# Tuning a minibinder against an actinomycete hydrolase

The starting design is a 68-residue minibinder with two strands and three helices, set against a hydrolase from Actinomycetes. Its second strand pairs with a target strand, while its first and third helices rest on nearby loops. All structures and binding effects here are computed, not measured.

Target sequence: MFWSCATCGVEHDATPEVCSICADERQWVPREGQLWTTLEQLAADGMRSQTEFLEEGLIAVGATPRFGIGQQAKLVVTGAGNLLWDPCGFLDDAAVAAVAARGPVIGIAASHPHMFGAQVEWSRRLGDVPVYVNAADAEWVRRPDPVIQHWSGTLQLADGLTLVQVGGHFPGNAVAHWGDGADG

Starting binder: HYRNYNGSYVLFLVIAALLVPAKYPDITLSEEDADRMVELFERGEYAKLGELIDRVDRELVERIRRAQ

In silico complex, binder last:
């Protein structure tokens, strides 16, 4: 059984009185009473996924109405495989189908813990896609799962698709770098 | 936030801009800071890039607090 923090959208395997992600000083969210929900309840309340073309090779995926802190996942589409970056906290069958239609997703990763969202649920619905969590931020995972793989420093997911640990904000904070470069 | 560089893209995240997207539309990552982040990444100066991200994060959070 898995729950979503109604304030930040990060998936949890429990419902503590305080969401540790929201209580972290580095995240700016109102300190209201803690509420928990589920993807099923959000969908029953009328929430649905929405995708938005940003530019060639980059698609935003989010929820309408806005959920959590308004995170939008970024689907990075490359010839060597796709990355779901900063996975948002809400997904439905339409979102999974839309993402899968763009080609195989070879990895899911967040830049830092505030953006973990529903990373394990995204992984499971996409066919157990690896979820890459920087080792320096591993203590912040609130839904452990065998799909999670740890990394540090630099991780090359595919030719021309790399995650780089840079720190700042969180010690495992990362950037994603992609492109073929050849025809630049 | 992302930048095109010689057919390559770098996606970096400005935390404060994501946390307060509609309420404080003027509190965003400046193009000057974004350009410096790309420059540091291009030079492989990842520790300095992290320090710049940390500074920008603190400045954006402070600006949000003052706007409240």
């Amino acid at each position: 059984m898995f729950w979503s923090c109604a304030t930040c959208g990060v998936e949890h395997d429990a419902t503590p009185e305080v969401c540790s992600i929201c209580a972290d000083e580095r995240q700016w969210v109102p300190r209201e009473g803690q509420l928990w929900t589920t993807l099923e309840q959000l969908a029953a309340d009328g929430m649905r996924s929405q995708t938005e073309f940003l530019e060639e090779g980059l698609i935003a995926v989010g929820a309408t109405p806005r959920f959590g802190i308004g995170q939008q996942a970024k689907l990075v589409v490359t010839g060597a495989g796709n990355l779901l970056w900063d996975p948002c906290g809400f997904l439905d069958d339409a979102a999974v189908a839309a993402v899968a239609a763009r080609g195989p997703v070879i990895g899911i990763a967040a830049s830092h813990p505030h953006m973990f969202g529903a990373q394990v649920e995204w992984s499971r619905r996409l066919g157990d896609v690896p979820v890459y969590v920087n080792a320096a931020d591993a203590e912040w995972v609130r839904r452990p799962d065998p799909v999670i793989q740890h990394w540090s420093g630099t991780l090359q997911l595919a030719d021309g698709l790399t995650l780089v640990q840079v720190g700042g904000h969180f010690p495992g904070n990362a950037v994603a770098h992609w492109g073929d470069g050849a025809d630049g | 936030h992302y930048r095109n560089y010689n057919g390559s893209y770098v996606l970096f995240l400005v935390i404060a801009a994501l946390l307060v997207p509609a309420k404080y539309p003027d509190i965003t990552l400046s193009e000057e800071d974004a350009d410096r982040m790309v420059e540091l990444f291009e030079r492989g100066e990842y520790a300095k890039l992290g320090e710049l991200i940390d500074r920008v994060d603190r400045e954006l959070v402070e600006r949000i607090r003052r706007a409240q």

Every swap is made in the binder and compared with the running best, initially this design.

## Round 1

Phe41 to Ile and Tyr46 to Arg make predicted affinity fall sharply. The original rings cover a hydrophobic patch formed by target Val164, Val166 and Val175. The variant cannot be placed reliably, so losing that cover is only a plausible explanation.

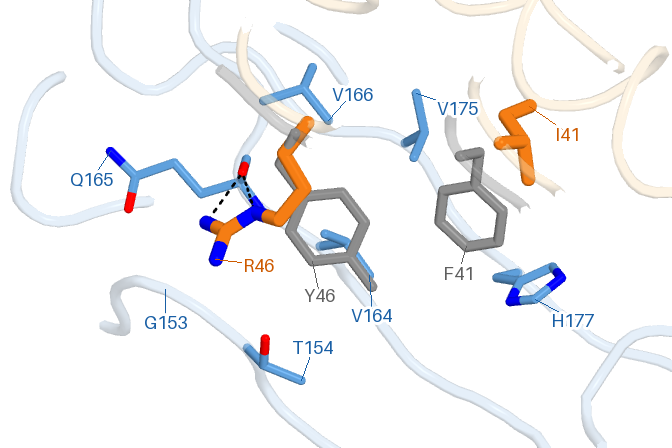
Phe41 to Ile and Tyr46 to Arg near target Val164, Val166 and Val175, with old side chains gray, new ones orange and target residues blue. Dashes in these pictures mark polar contacts in a single prediction; the text goes by what most predictions agree on, which may be fewer bonds.

## Round 2

Leu19 to Met and Gln68 to Tyr give what is expected to be a weaker binder. Met19 keeps leucine's contact with target Trp28 but loses target Ile69. Tyr68 finds no lasting partner, whereas glutamine lay against Trp28.

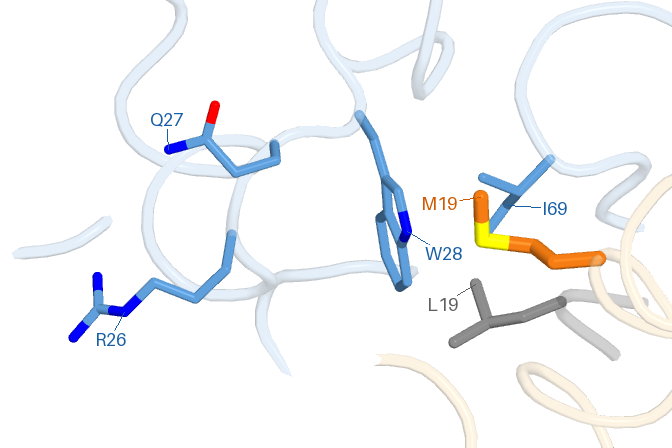
Leu19 to Met beside target Trp28 and Ile69.

## Round 3

With Tyr46 to Phe and Gly50 to Val, predicted affinity falls steeply. Both sit in the third helix, Tyr46 against target Val164 and Val166, and Gly50 just grazing target residues 166–168. Valine may crowd that loop, but no trustworthy pose emerges to check this.

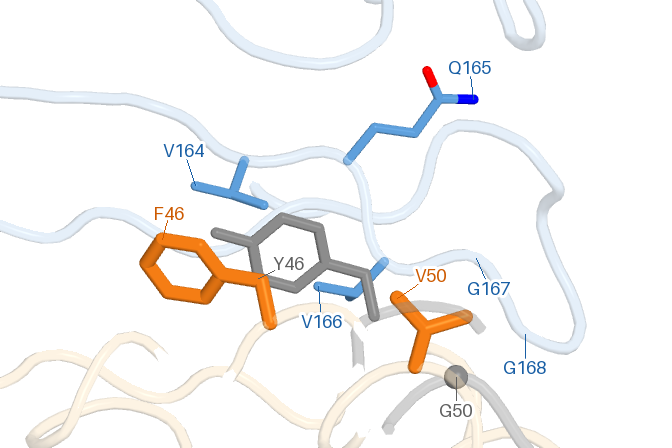
Tyr46 to Phe and Gly50 to Val along target Val164 to Gly168.

## Round 4

Tyr2 to Asn, Asn6 to Phe and Leu11 to Met lower predicted affinity. Asn2 loses tyrosine's hydrogen bond to target Glu55, and Phe6 makes no stable contact. The binder shifts, drawing position 11 away from target Lys74, Trp85 and Trp178 and breaking its backbone pairing with target Ala176.

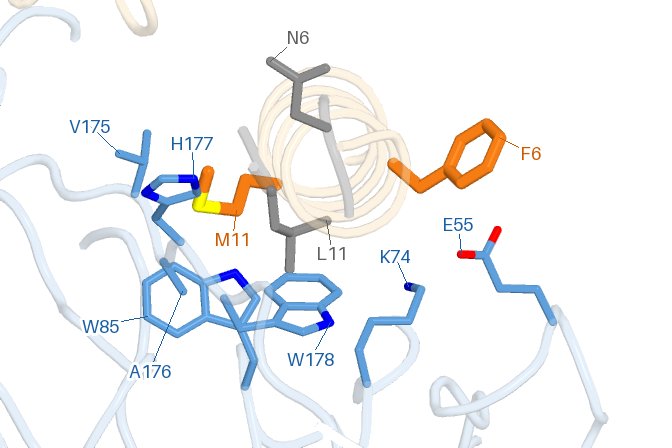
Leu11 to Met and Asn6 to Phe, with target Lys74, Trp85 and Trp178.

## Round 5

Leu11 to Met returns with Asp54 to Met, and the result is expected to be a weaker binder. The pose shifts, yet Met11 keeps leucine's contacts, so methionine need not break them. Met54 loses aspartate's hydrogen bond to the backbone of target His169, which may contribute.

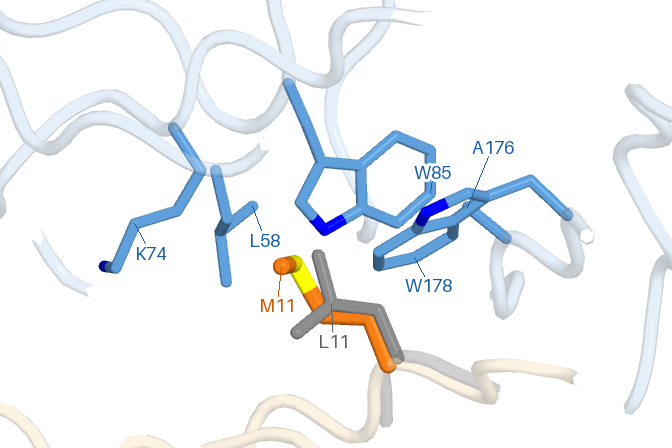
Leu11 to Met among target Lys74, Trp85 and Trp178.

## Round 6

Predicted affinity falls with Ile15 to Val, Phe41 to Arg and Gln68 to Glu. The shorter Val15 no longer holds target His169, and Glu68 only brushes target Trp28. In a shifted pose, Arg41 hydrogen-bonds to the backbone of target Ala176 but leaves target Val164 and Val175, apparently a poor trade.

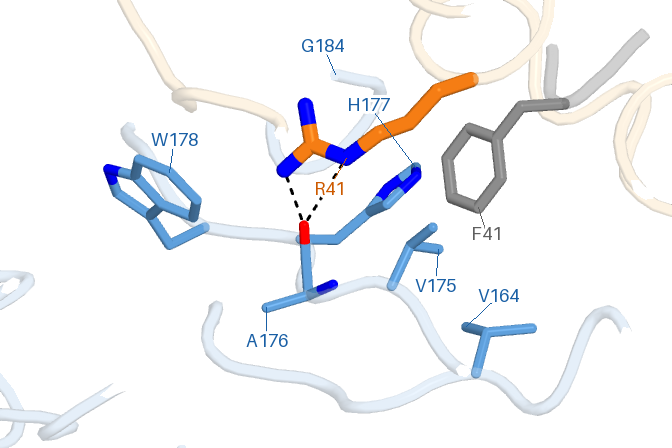
Phe41 to Arg near target Val164, Val175 and Ala176.

## Round 7

Tyr9 to Arg and Ile15 to Glu raise predicted affinity, making a new running best. On the second strand, Arg9 replaces a hydrogen bond to target Glu55 with a salt bridge and also bonds to the backbone of target Glu56.

In the first helix, Ile15 merely rested on target His169, whereas Glu15 hydrogen-bonds to target His112, His114 and His169. Histidines can donate hydrogen bonds to a carboxylate, so both swaps look chemically well matched, though their contributions cannot be separated.

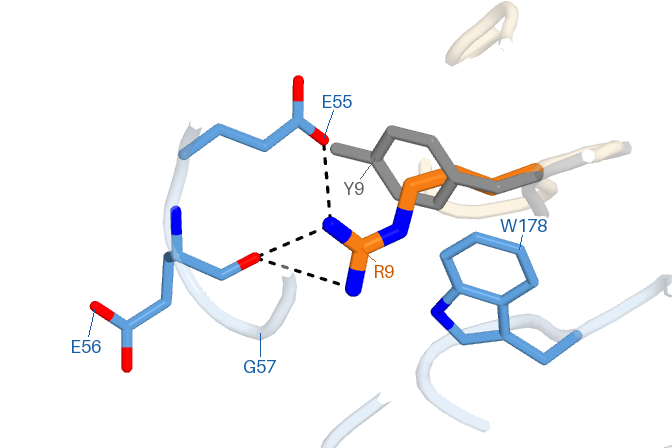
Tyr9 to Arg beside target Glu55, Glu56 and Trp178.

## Round 8

Phe41 to Ser with Arg65 to Phe is expected to be a much weaker binder. Ser41 hydrogen-bonds to target His177 but is too small to cover target Val164 and Val175. Phe65 loses arginine's contact with target Trp28, and the pose moves.

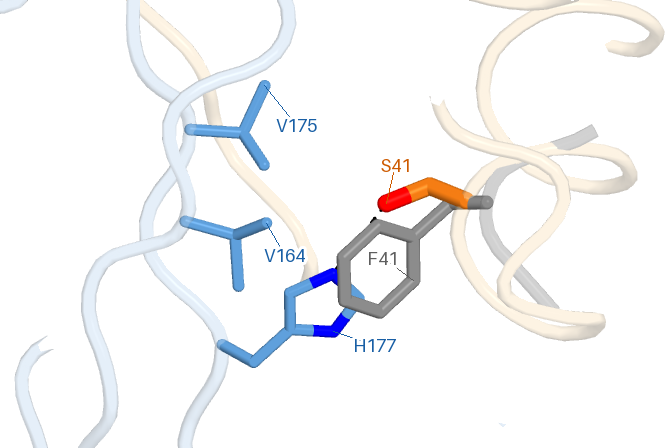
Phe41 to Ser facing target Val164, Val175 and His177.

## Round 9

After Asn4 to Arg, Leu13 to Ser and Ala16 to Gly, predicted affinity rises, and all three join the running best. Arg4 forms a salt bridge with target Glu55, which asparagine hardly reached. Ser13, in the loop after the second strand, trades leucine's contact with target Met115 for hydrogen bonds to target Asp86 and Ser111, suggesting that a small hydroxyl suits this spot. Position 16 has no persistent target contact either way.

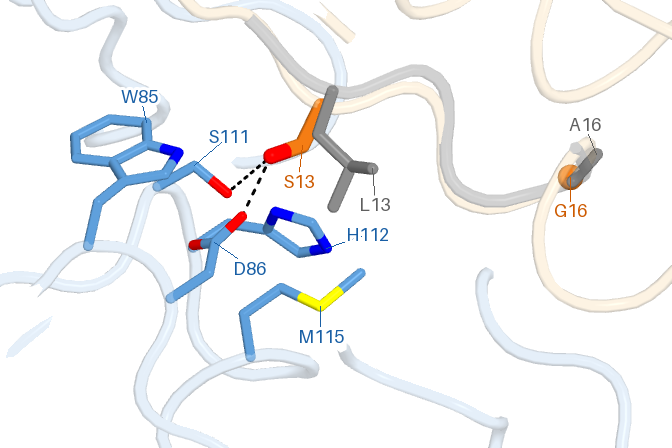
Leu13 to Ser and Ala16 to Gly, with target Asp86, Ser111 and Met115.

## Round 10

Val10 to Leu and Val14 to Leu yield what is expected to be a stronger binder, and both are kept. Position 10 still lies on target Val175, and position 14 still lacks a regular partner, so their own contacts do not explain the gain. Elsewhere, binder Leu11, Glu15 and Leu18 pick up target Ala176, Trp28 and Ile69 respectively, while binder Leu19 loses Ile69.

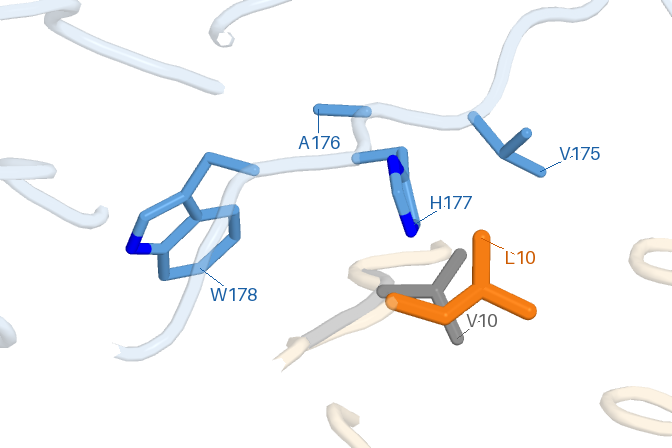
Val10 to Leu beside target Val175 and His177.

## Round 11

Leu11 to Val, Glu15 to Leu and Leu18 to Val bring predicted affinity down. Leu15 cannot make glutamate's hydrogen bonds to the target histidines, a likely cost. The shorter valines also reach less far, with Val11 losing target Lys74 and Val18 losing target Gly70.

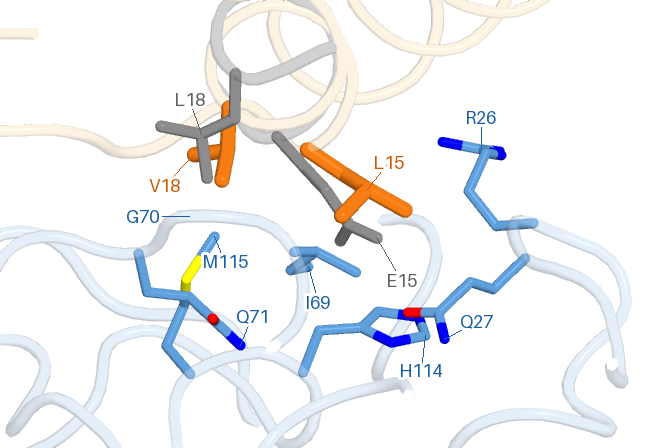
Glu15 to Leu and Leu18 to Val near target Ile69, His114 and Met115.

## Round 12

The combination of Tyr2 to Arg, Glu15 to Asp and Leu18 to Arg is expected to be a weaker binder. Arg2 gains a salt bridge to target Glu55, while Arg18 trades a backbone hydrogen bond with target Arg66 for a bond to target His114's backbone. Asp15 keeps the histidine bonds but loses target Trp28, Ile69 and Met115, so glutamate's extra length may matter.

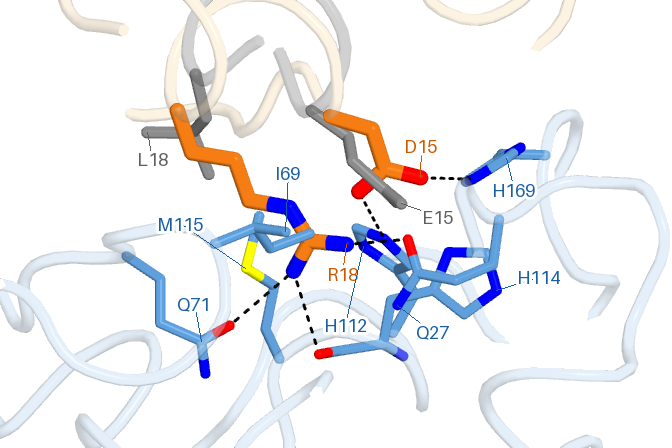
Glu15 to Asp and Leu18 to Arg near target His112, His114, Met115 and His169.

## Round 13

Arg9 to Lys and Phe41 to Ser send predicted affinity far down. Lys9 keeps the charge and the strand pairing, yet loses arginine's salt bridges to target Glu55 and Asp180. Ser41 again leaves the target valines, so either swap could be costly.

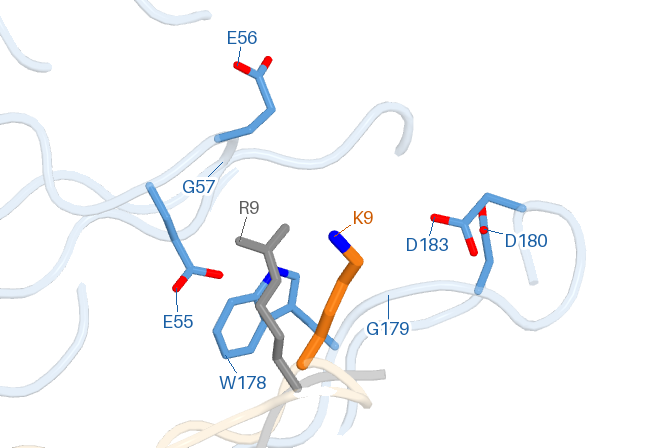
Arg9 to Lys near target Glu55, Trp178 and Asp180.

## Round 14

A large fall in predicted affinity follows Leu19 to Lys and Gly50 to Asn. Leucine sat against target Trp28 and Val29, but lysine only skims that region. Asn50 hydrogen-bonds to the backbone of target Gly168, yet the binder shifts. As in round 3, a side chain at position 50 may be hard to accommodate.

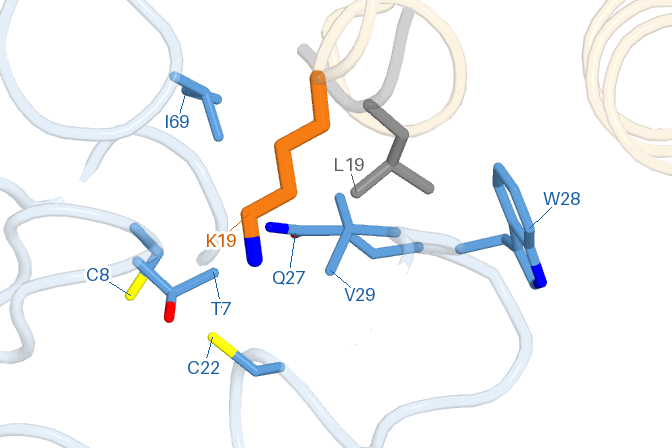
Leu19 to Lys near target Trp28 and Val29, with the old binder laid onto the new pose.

## Round 15

Leu18 to Met and Ala47 to Gly leave predicted affinity about unchanged, and neither is kept. Met18 retains target Gln71 and Met115 but drops target Ile69 and Gly70. Position 47 is only in marginal contact with target Val166 before and after.

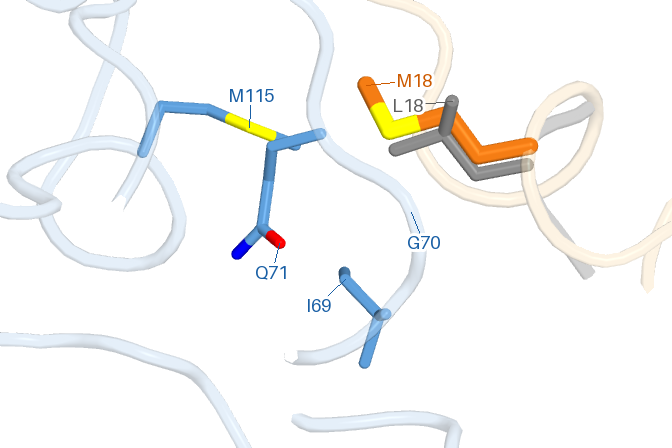
Leu18 to Met beside target Ile69, Gln71 and Met115.

## What this target wants

The best design comes from round 10 and carries Arg4, Arg9, Leu10, Ser13, Leu14, Glu15 and Gly16. Its modelled interface is confident, and it is expected to be a much stronger binder than the start.

Final binder: HYRRYNGSRLLFSLEGALLVPAKYPDITLSEEDADRMVELFERGEYAKLGELIDRVDRELVERIRRAQ

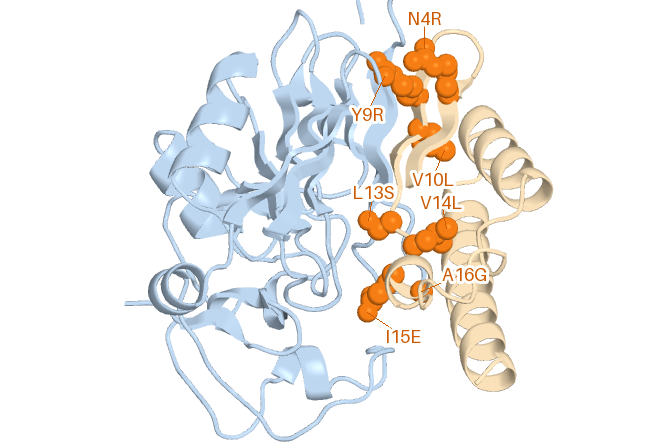
The final complex, with the target pale blue, the binder pale orange and the changed side chains as orange spheres.

Swaps always came in groups, so preferences at single positions are inferences. The predictions favor a binder strand paired with target Ala176 and Trp178, with Leu11 against target Trp85 and with Tyr2, Arg4 and Arg9 around the acidic target Glu55. They also favor a small hydroxyl at binder position 13 and a glutamate at 15, long enough to engage the target histidines and their hydrophobic neighbors.

Nonpolar packing completes the modelled interface: binder Phe41 and Tyr46 cover the target valines, Leu18 meets target Met115, and Leu19 meets target Trp28. The predictions argue against small or charged replacements for Phe41, lysine at 9 or 19, and added bulk at Gly50, even where a swap brings a new hydrogen bond.